Client: My target is peptide-methionine (S)-S-oxide reductase from Vibrionaceae: MYLAVSGTCYWCMEAIFNALKGVSNVEQGFLVTEDRKHVEAVLFRIDEEEISLEDVIRVHLDSHACTSNHSFRESYPSAVYPTNTAHIDKCSKALESAASDYVKPVVTQVAPMVAFYPTPARQQNYFWRNPAKPFCRRVIAPKMDVLKELYPQLLSRNAFAYLSGETA

My starting antibody Fv is: VH: EVQLVESGGSVVQPGRALRLSCAASGIISSDLYMYWVRQAPGKGLEWLGYIMKGRDSPYYADSVKGRFTISRDNSKNTLYLQMNSLRIEDTAVYYCAKAVKSDNSLQFAAAVWGQGTTVTVSS VL: QSVLTQPRSVSGSPGQSVTISCTGTSSDVGGDSPVSWYQQHPGKAPKFMIYDDSERVSGVPDRFSGSKSGNTASLIISGLQAEDEADYYCSSTGPNFRLVFGGGTQLTVL

Backbone model:
Amino acid sequence: MYLAVSGTCYWCMEAIFNALKGVSNVEQGFLVTEDRKHVEAVLFRIDEEEISLEDVIRVHLDSHACTSNHSFRESYPSAVYPTNTAHIDKCSKALESAASDYVKPVVTQVAPMVAFYPTPARQQNYFWRNPAKPFCRRVIAPKMDVLKELYPQLLSRNAFAYLSGETA
Amino acid sequence: EVQLVESGGSVVQPGRALRLSCAASGIISSDLYMYWVRQAPGKGLEWLGYIMKGRDSPYYADSVKGRFTISRDNSKNTLYLQMNSLRIEDTAVYYCAKAVKSDNSLQFAAAVWGQGTTVTVSS
Amino acid sequence: QSVLTQPRSVSGSPGQSVTISCTGTSSDVGGDSPVSWYQQHPGKAPKFMIYDDSERVSGVPDRFSGSKSGNTASLIISGLQAEDEADYYCSSTGPNFRLVFGGGTQLTVL
């Protein structure tokens, strides 16, 4: 099953979803919404035998300020985009279930997508290619620490080892 | 919207076992963050433990570790508290509670509470 | 036991204000950890009132407010009413995501 998400910068989301077991083919890029806006997003494949759709959506909610209509929401809408419209109801049910863990209602929506344009291959996998970059240390690494604290069993073996300070 | 109902409370003798249930209804996350909390007569609230899918096992308060077991059946939206080797000091009203979080994902609160079930341990 | 310290009791007359304190530490439970507040009437389950130190749960009257300074959180109840007579508990998240309660404060409305 293929899914795209938006809500924060695609470098942050790319790093998070590349860390999950059962998630593959993660691409950062620009998603075209039905109203023809181009938004930062990541697109990826889910192996539902390894990770549930609800857990993927839960990680998405925890990756950004999902209860806030802050001023950046026009540039970074909080949304889940199934590539197959037959999955909209399944995603909406999973979102509703995951959102029940929040004190405030989430602003996250399930929406259709028109197209997805990945960035050039040399720009892909921004965090995992060089986590020592200033943006990676200051902005992305704290988000990865939260992911490890909340969902250690959702991480791939390599991601868990790295975030725990283990060397290969 | 989420409603919790505890059951299984009774009068039992010291050394016996008892199993409590917490049935959840409404919109329920499959990764249900749930607490057990008890309150002895005239005393304050005592957190007993939690379960969440995102961790490998339940976590217990020291006062009950090794005697109580928390488990859940997601197909029934039901949380269980198995209490073994009961003592007189385990006499309390037992609550289950649903945990919620703010945007600070490392911090939790008990947002929804059941009405409680009473356990009396008496010889 | 509880690592959050509350006064055993406080009292006030109708229309007055009272403050209930909740003191923890900066190392393992209190300090920078967000604090929640619960109200419990006799024979009833606790009711979720305040979260994130100062945010009111939907439906909670605005005479209930929360604040935090250093390792001490405060629940402030202004314009006391008879129905505010209850026990009040603070809580925070401790190590390993455990929930830690204060000892509780009995509010008497005179």
């Amino acid at each position: 099953m293929y899914l795209a998400v938006s809500g924060t910068c695609y470098w942050c989301m790319e790093a998070i979803f590349n860390a999950l077991k059962g998630v593959s083919n993660v691409e950062q890029g620009f998603l075209v919404t039905e109203d023809r806006k181009h938004v930062e997003a990541v697109l990826f494949r889910i192996d539902e035998e390894e990770i549930s759709l609800e857990d993927v959506i839960r990680v998405h909610l925890d990756s950004h300020a999902c209860t806030s209509n802050h001023s950046f929401r026009e540039s970074y809408p909080s949304a889940v985009y199934p590539t197959n419209t037959a999955h909209i109801d399944k995603c909406s049910k999973a979102l509703e279930s995951a959102a029940s863990d929040y004190v405030k209602p989430v602003v996250t929506q399930v929406a259709p997508m028109v197209a997805f344009y990945p960035t050039p291959a040399r720009q892909q996998n921004y965090f995992w290619r060089n986590p020592a970059k200033p943006f990676c240390r200051r902005v992305i690494a704290p988000k990865m620490d939260v992911l490890k604290e909340l969902y250690p069993q959702l991480l791939s073996r390599n991601a868990f080892a790295y975030l725990s300070g283990e060397t290969a | 919207e989420v409603q919790l109902v505890e059951s299984g409370g009774s009068v039992v003798q010291p050394g016996r076992a008892l199993r409590l249930s917490c049935a959840a209804s409404g919109i329920i996350s499959s990764d249900l963050y749930m607490y057990w909390v008890r309150q002895a007569p005239g005393k304050g609230l005592e957190w007993l433990g939690y379960i969440m899918k995102g961790r490998d096992s339940p976590y217990y308060a020291d006062s009950v570790k090794g005697r109580f077991t928390i488990s859940r059946d997601n197909s029934k939206n039901t949380l269980y508290l198995q209490m073994n080797s009961l003592r007189i000091e385990d006499t309390a009203v037992y609550y289950c509670a649903k945990a919620v979080k703010s945007d600070n994902s490392l911090q939790f609160a008990a947002a929804v509470w059941g009405q409680g079930t009473t356990v009396t341990v008496s010889s | 036991q509880s690592v959050l310290t509350q006064p055993r009791s406080v009292s006030g007359s109708p229309g007055q204000s009272v403050t209930i304190s909740c003191t923890g530490t900066s190392s393992d439970v209190g300090g920078d950890s967000p604090v929640s507040w619960y109200q419990q009437h006799p024979g009833k389950a606790p009711k979720f009132m305040i979260y994130d130190d100062s945010e009111r749960v939907s439906g909670v009257p605005d005479r209930f407010s929360g604040s935090k300074s250093g390792n001490t959180a405060s629940l402030i109840i202004s314009g006391l009413q008879a129905e505010d007579e209850a026990d009040y508990y603070c809580s925070s998240t401790g190590p390993n995501f455990r929930l830690v309660f204060g000892g509780g404060t009995q509010l008497t409305v005179l």

Consultant: All structures and binding changes here are computed from modelled interfaces rather than measured.

Client: Numbering each chain sequentially, does HC p.Tyr33Leu with p.Gly54Phe reduce binding?

Consultant: No, predicted binding increases greatly, making this the parent sequence. The starting antibody has no reliable placement. Now HC Phe54, in CDR-H2, rests against target Asp55, Arg58, Tyr151 and Leu154, with a backbone hydrogen bond to Gln153. HC Leu33, in CDR-H1, makes no consistent contact. The new ring plausibly supplies an anchor, though Leu33 could help indirectly.

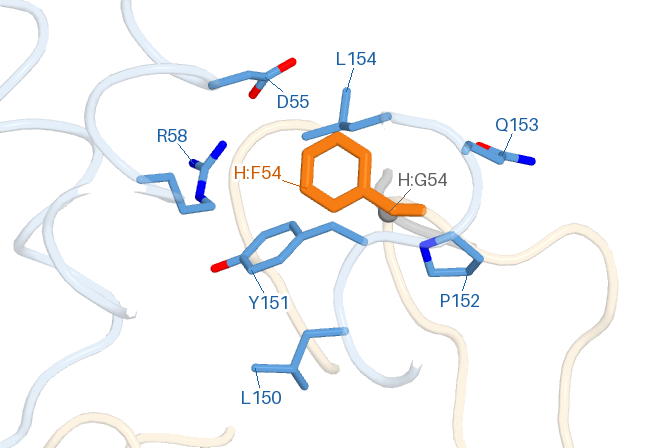
HC p.Gly54Phe, old residue gray and new orange, with target Asp55, Arg58, Tyr151 and Leu154 in blue. In every panel, a dashed line is a polar contact in that particular model; the text follows the consensus of the predictions, so the two can differ.

Client: Is binding lower or higher after HC p.Asn104Pro and p.Ala109Ser?

Consultant: Neither; it is predicted to be essentially the same, so the parent stays. In CDR-H3, proline keeps asparagine's contact with target Asp62 and adds His64, without evident benefit. Neither residue at HC 109 engages the target steadily.

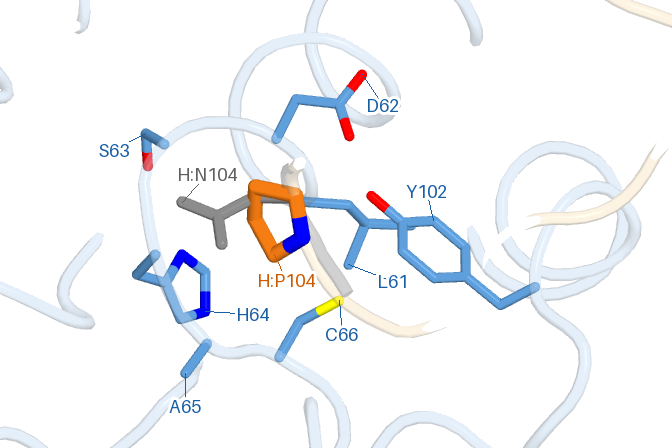
HC p.Asn104Pro near target Asp62 and His64.

Client: Estimate whether HC p.Lys101Glu, p.Asn104Gly and p.Leu106Phe improve, impair or maintain binding.

Consultant: They likely impair it severely, leaving no dependable modelled complex. In the parent's CDR-H3, Lys101 forms a salt bridge with target Asp62, which HC Asn104 also touches, while HC Leu106 meets target Val146, Glu149 and Leu150. Glutamate would turn that attraction into repulsion, a plausible but unisolated cause.

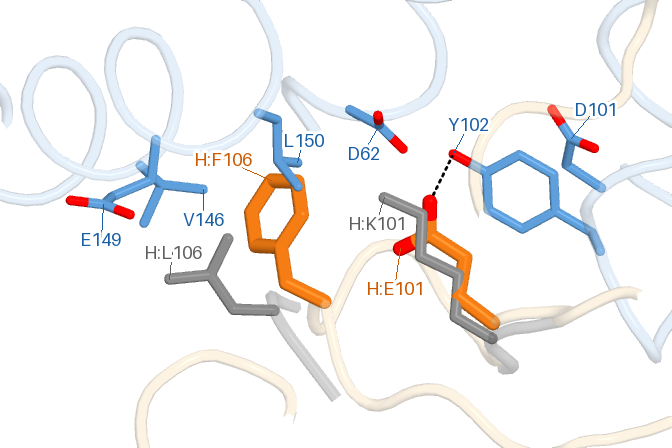
HC p.Lys101Glu and p.Leu106Phe with target Asp62, Val146, Glu149 and Leu150.

Client: Would ordering HC p.Lys53Tyr, p.Val100Ile and p.Leu106Met give me a better binder?

Consultant: No, a much worse one is predicted, with no clear docking position. Removing HC Lys53 should ease repulsion from target Arg58. HC Val100, against target Asp101 and Val103, stays hydrophobic, as does HC 106. The parent's contacts do not explain this loss.

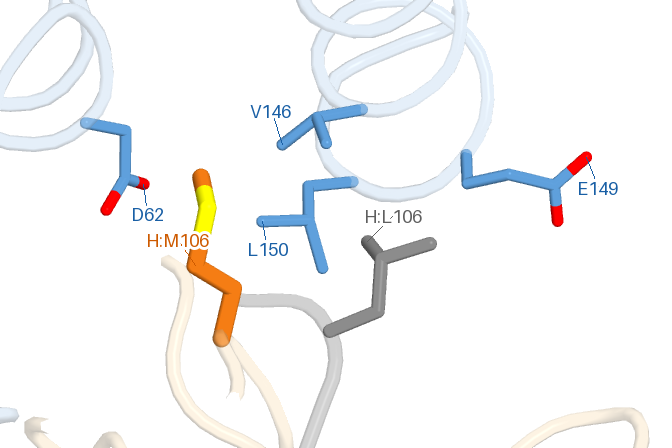
HC p.Leu106Met overlaid on the parent's pose, beside target Val146, Glu149 and Leu150.

Client: How do HC p.Leu32Asp, p.Asn104Ile and p.Ser105Arg alter recognition?

Consultant: Predicted recognition worsens sharply, and placement becomes uncertain. HC Leu32 normally touches target Leu150 and hydrogen-bonds through its backbone to Asp101; aspartate probably suits neither a greasy nor an acidic neighbour. The other replacements change CDR-H3 beside target Asp62 and Leu150 and may contribute.

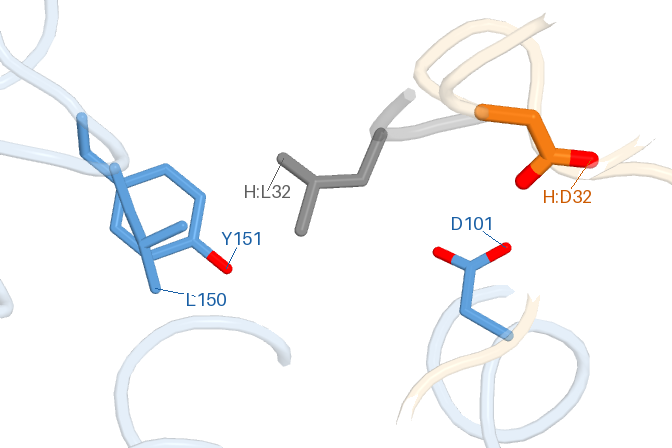
HC p.Leu32Asp with target Asp101, Leu150 and Tyr151.

Client: Do HC p.Ser102Gly, p.Asn104Thr and p.Phe108Tyr reduce binding?

Consultant: Yes, greatly, in the prediction. HC 104 loses target Asp62, and HC Leu32 loses its hydrogen bond. HC Gly102 still grazes target Tyr102 and Val103, and HC Tyr108 keeps target Leu150. New polar contacts form elsewhere, so the size of the drop is hard to explain; glycine may loosen the loop.

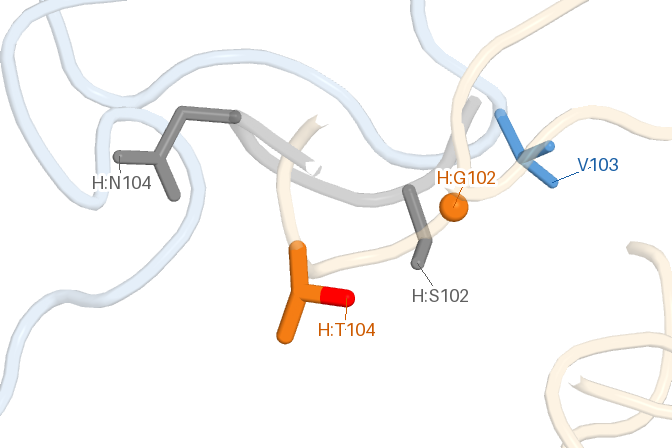
HC p.Asn104Thr and p.Ser102Gly near target Val103, with the parent overlaid on the new pose.

Client: Is binding lower or higher after HC p.Arg55Leu and LC p.Phe97Tyr?

Consultant: Much lower, by prediction. HC Arg55 holds target Glu149 through a salt bridge and a hydrogen bond to its backbone; leucine merely touches target Pro152. LC Tyr97, in CDR-L3, keeps target Leu150 and hydrogen-bonds to Glu149, apparently too little to replace the charge pair.

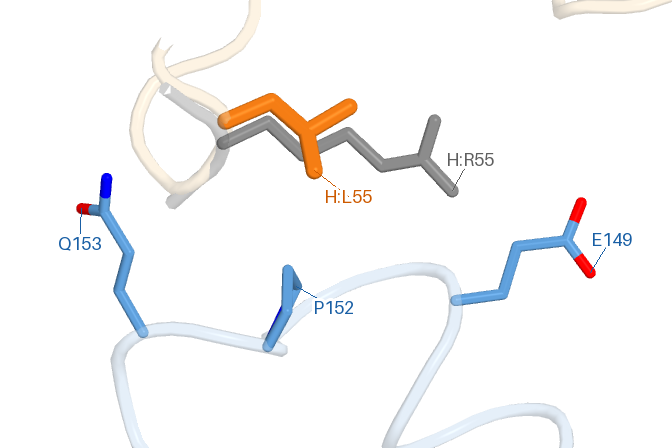
HC p.Arg55Leu with target Glu149, Pro152 and Gln153.

Client: What is your estimate for HC p.Ser30Asp with p.Phe54Gly?

Consultant: It likely impairs binding heavily, with no convincing bound arrangement. Glycine removes the ring lying against target Tyr151 and Leu154, supporting the anchor idea. However, HC Ser30, whose backbone bonds to target Arg58, changes too.

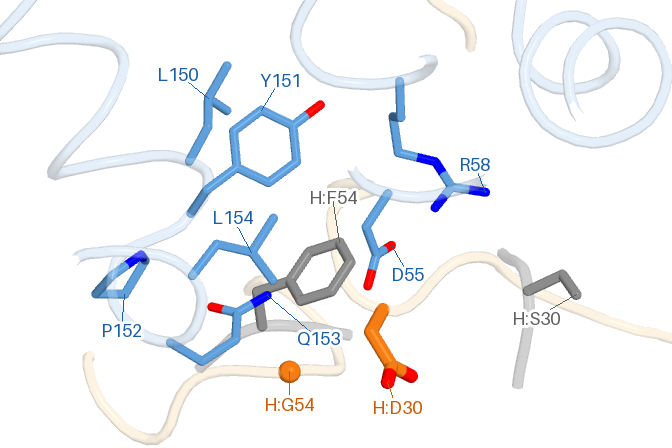
HC p.Phe54Gly and p.Ser30Asp with target Asp55, Arg58, Tyr151 and Leu154.

Client: Would ordering HC p.Leu106Tyr with LC p.Tyr51Glu get me a better binder?

Consultant: No, expect a far worse one, without a settled position. LC Tyr51 is a framework residue lying against target Val103 and Lys104. Glutamate might complement the lysine but sacrifices aromatic surface. Meanwhile, HC 106 grows beside target Val146, so this design alone cannot separate the causes.

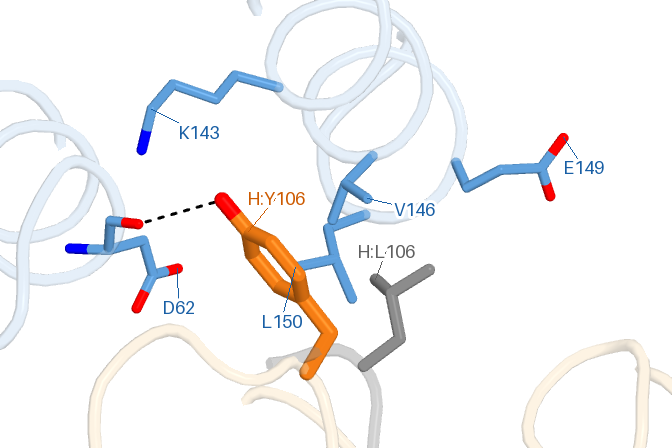
HC p.Leu106Tyr with target Lys143, Val146, Glu149 and Leu150.

Client: How does recognition change with HC p.Phe54Lys, HC p.Asn104Val and LC p.Phe97Thr?

Consultant: It worsens greatly in the model, which cannot place the antibody reliably. Lysine replaces the presumed anchor with positive charge near target Arg58, threonine removes a ring from target Leu150, and valine alters a contact with target Asp62. Any could contribute.

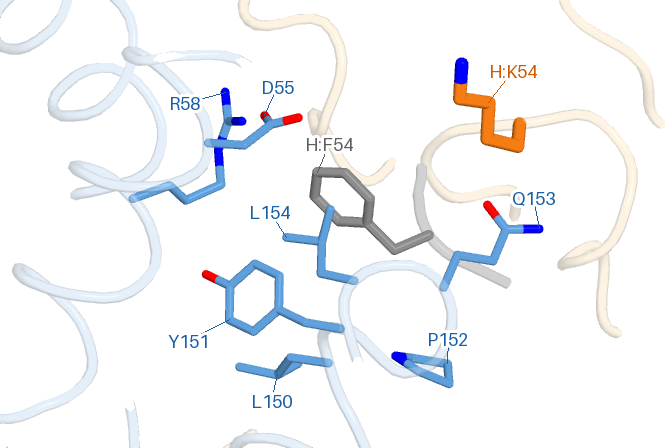
HC p.Phe54Lys overlaid on the parent's pose, near target Asp55, Arg58 and Tyr151.

Client: Does HC p.Asp31Gly with p.Leu106Tyr reduce binding?

Consultant: No, predicted binding holds, and the parent stays. Glycine removes a like charge near target Asp101, perhaps offsetting losses: HC Tyr106 retains only target Val146, and HC Ser30 and Phe54 let go of target Arg58. Tyrosine's tolerance here points toward LC p.Tyr51Glu as the earlier problem.

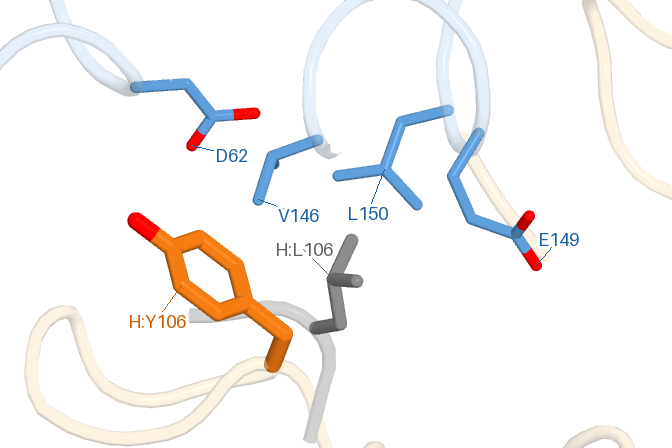
HC p.Leu106Tyr with target Asp62, Val146, Glu149 and Leu150.

Client: Is binding lower or higher after HC p.Asp31Leu and p.Leu32Gly?

Consultant: Lower, the model suggests. Neither new CDR-H1 residue holds the target steadily. Relieving repulsion from target Asp101 apparently cannot repay losing HC Leu32's contacts and HC Ser30's bond to target Arg58.

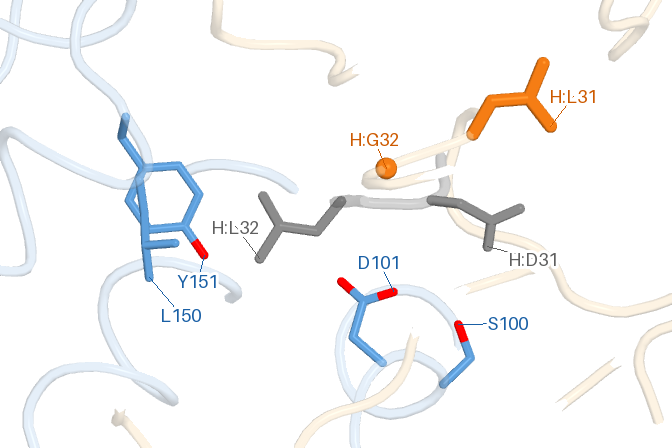
HC p.Leu32Gly and p.Asp31Leu with target Ser100, Asp101 and Leu150.

Client: Estimate the effect of HC p.Leu32Trp with LC p.Phe97Ser.

Consultant: It likely impairs binding. Both old side chains touch target Leu150, and neither new one makes a lasting contact. HC Ile28 and Ser29 gain hydrogen bonds, suggesting a shifted CDR-H1 that fails to compensate for lost hydrophobic packing.

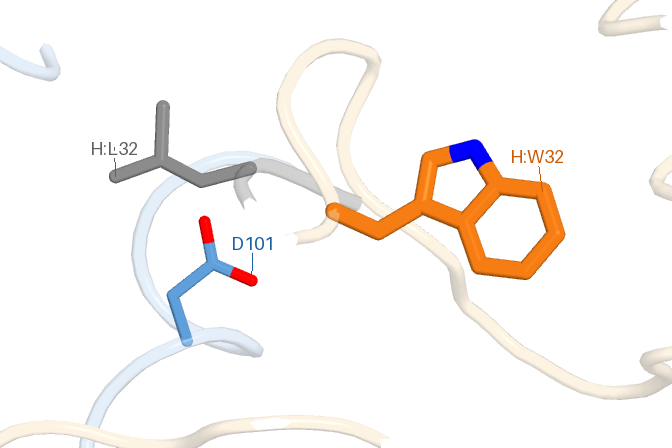
HC p.Leu32Trp near target Asp101, with the parent overlaid on the new pose.

Client: Would ordering HC p.Asp56Glu, HC p.Ala99Pro and LC p.Tyr51Leu improve my binder?

Consultant: No, the prediction is far worse, with no trustworthy complex. Glutamate lengthens a side chain that hydrogen-bonds to target Gln153, proline constrains CDR-H3 near target Asp101, and leucine removes the ring against target Val103 and Lys104. Their shares are unresolved.

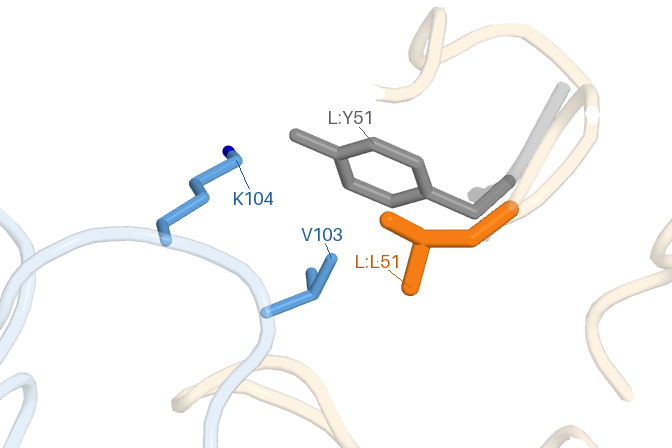
LC p.Tyr51Leu with target Val103 and Lys104.

Client: How do HC p.Ser30Thr and p.Phe108Tyr alter recognition?

Consultant: Modelled recognition worsens. HC Thr30 loses the bond to target Arg58, which pairs with HC Asp31 instead, and HC Leu32 loses its backbone bond. HC Tyr108 still meets target Leu150. Threonine's branching may displace CDR-H1, though tyrosine's hydroxyl could also matter.

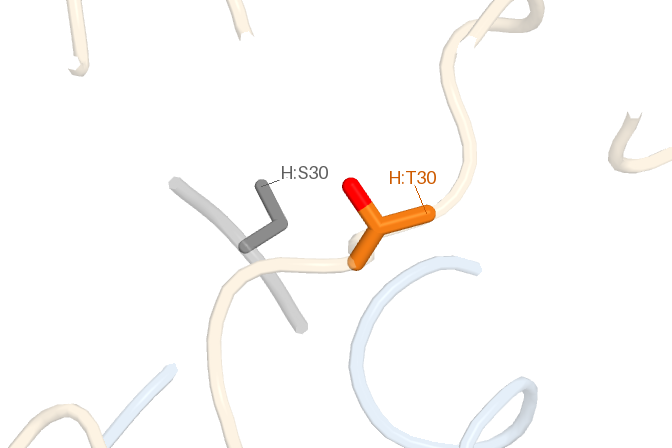
HC p.Ser30Thr, with the parent overlaid on the new pose and no target residue close enough to draw.

Client: Do HC p.Val100Met, p.Ser102Leu and p.Leu106Phe reduce binding?

Consultant: No, they increase predicted binding, and this becomes the parent sequence. HC Met100 reaches target Tyr102 besides Asp101 and Val103. HC Leu102 settles against target Val103, which serine only brushes, and HC Phe106 trades target Leu150 for Asp145.

HC Asn104 also gains a hydrogen bond to target His64's backbone, and LC Asp52 a salt bridge with target Lys104, although HC Leu32's bond and HC Phe54's contact with target Arg58 disappear. The larger hydrophobic side chains probably fill the interface better, but the credit is shared.

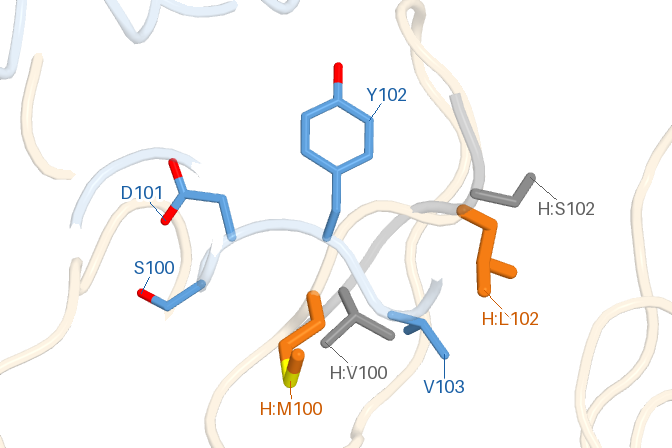
HC p.Val100Met and p.Ser102Leu with target Asp101, Tyr102 and Val103.

Client: Is binding lower or higher after HC p.Met100Val, p.Asn104Pro and p.Phe106Leu?

Consultant: Lower, as computed. Valine keeps only target Val103, proline loses target Asp62 and His64, and leucine exchanges target Asp145 and Glu149 for Leu150. HC Leu102 remains but seems unable to sustain the gain in this company.

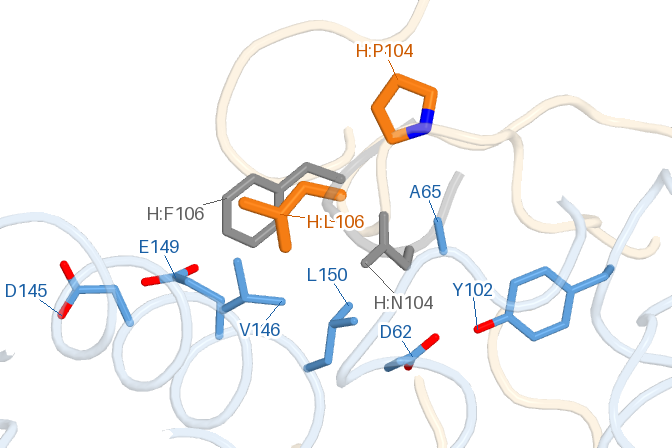
HC p.Phe106Leu and p.Asn104Pro with target Asp62, Asp145, Val146 and Leu150.

Client: Which design is best overall?

Consultant: The one combining HC p.Tyr33Leu, p.Gly54Phe, p.Val100Met, p.Ser102Leu and p.Leu106Phe. It has a confidently modelled interface and far better predicted binding than the start: VH: EVQLVESGGSVVQPGRALRLSCAASGIISSDLLMYWVRQAPGKGLEWLGYIMKFRDSPYYADSVKGRFTISRDNSKNTLYLQMNSLRIEDTAVYYCAKAMKLDNSFQFAAAVWGQGTTVTVSS VL: QSVLTQPRSVSGSPGQSVTISCTGTSSDVGGDSPVSWYQQHPGKAPKFMIYDDSERVSGVPDRFSGSKSGNTASLIISGLQAEDEADYYCSSTGPNFRLVFGGGTQLTVL

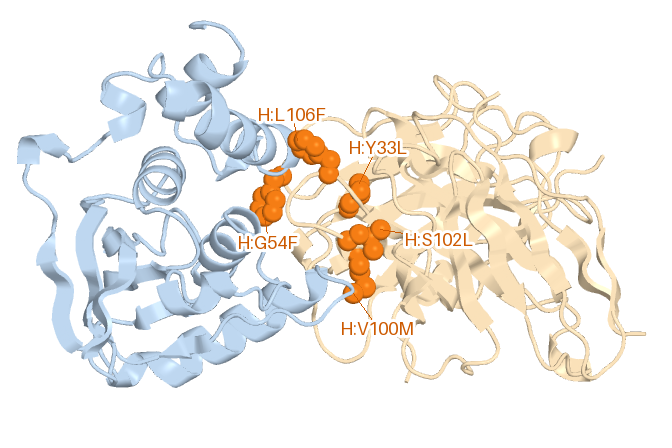
The final complex, target pale blue and binder pale orange, with side chains differing from the start as orange spheres.

Client: What does this target want from a binder?

Consultant: The predictions favor phenylalanine at HC 54 against target Tyr151 and Leu154, sizeable hydrophobic residues at HC 100 and 102 around target Val103, and, alongside them, phenylalanine at HC 106 against target Val146. They favor keeping the rings of HC Phe108 and LC Phe97 on target Leu150, and LC Tyr51 on target Val103 and Lys104.

Around that packing, they favor complementary polar partners: HC Lys101 for target Asp62, HC Arg55 for target Glu149, LC Asp52 for target Lys104, and HC Asn104 for target His64.

They disfavor removing those rings, losing the positive charge at HC 55 or 101, and making HC Leu32 acidic, tiny or very bulky. Since every design combines replacements, these individual preferences remain inferences.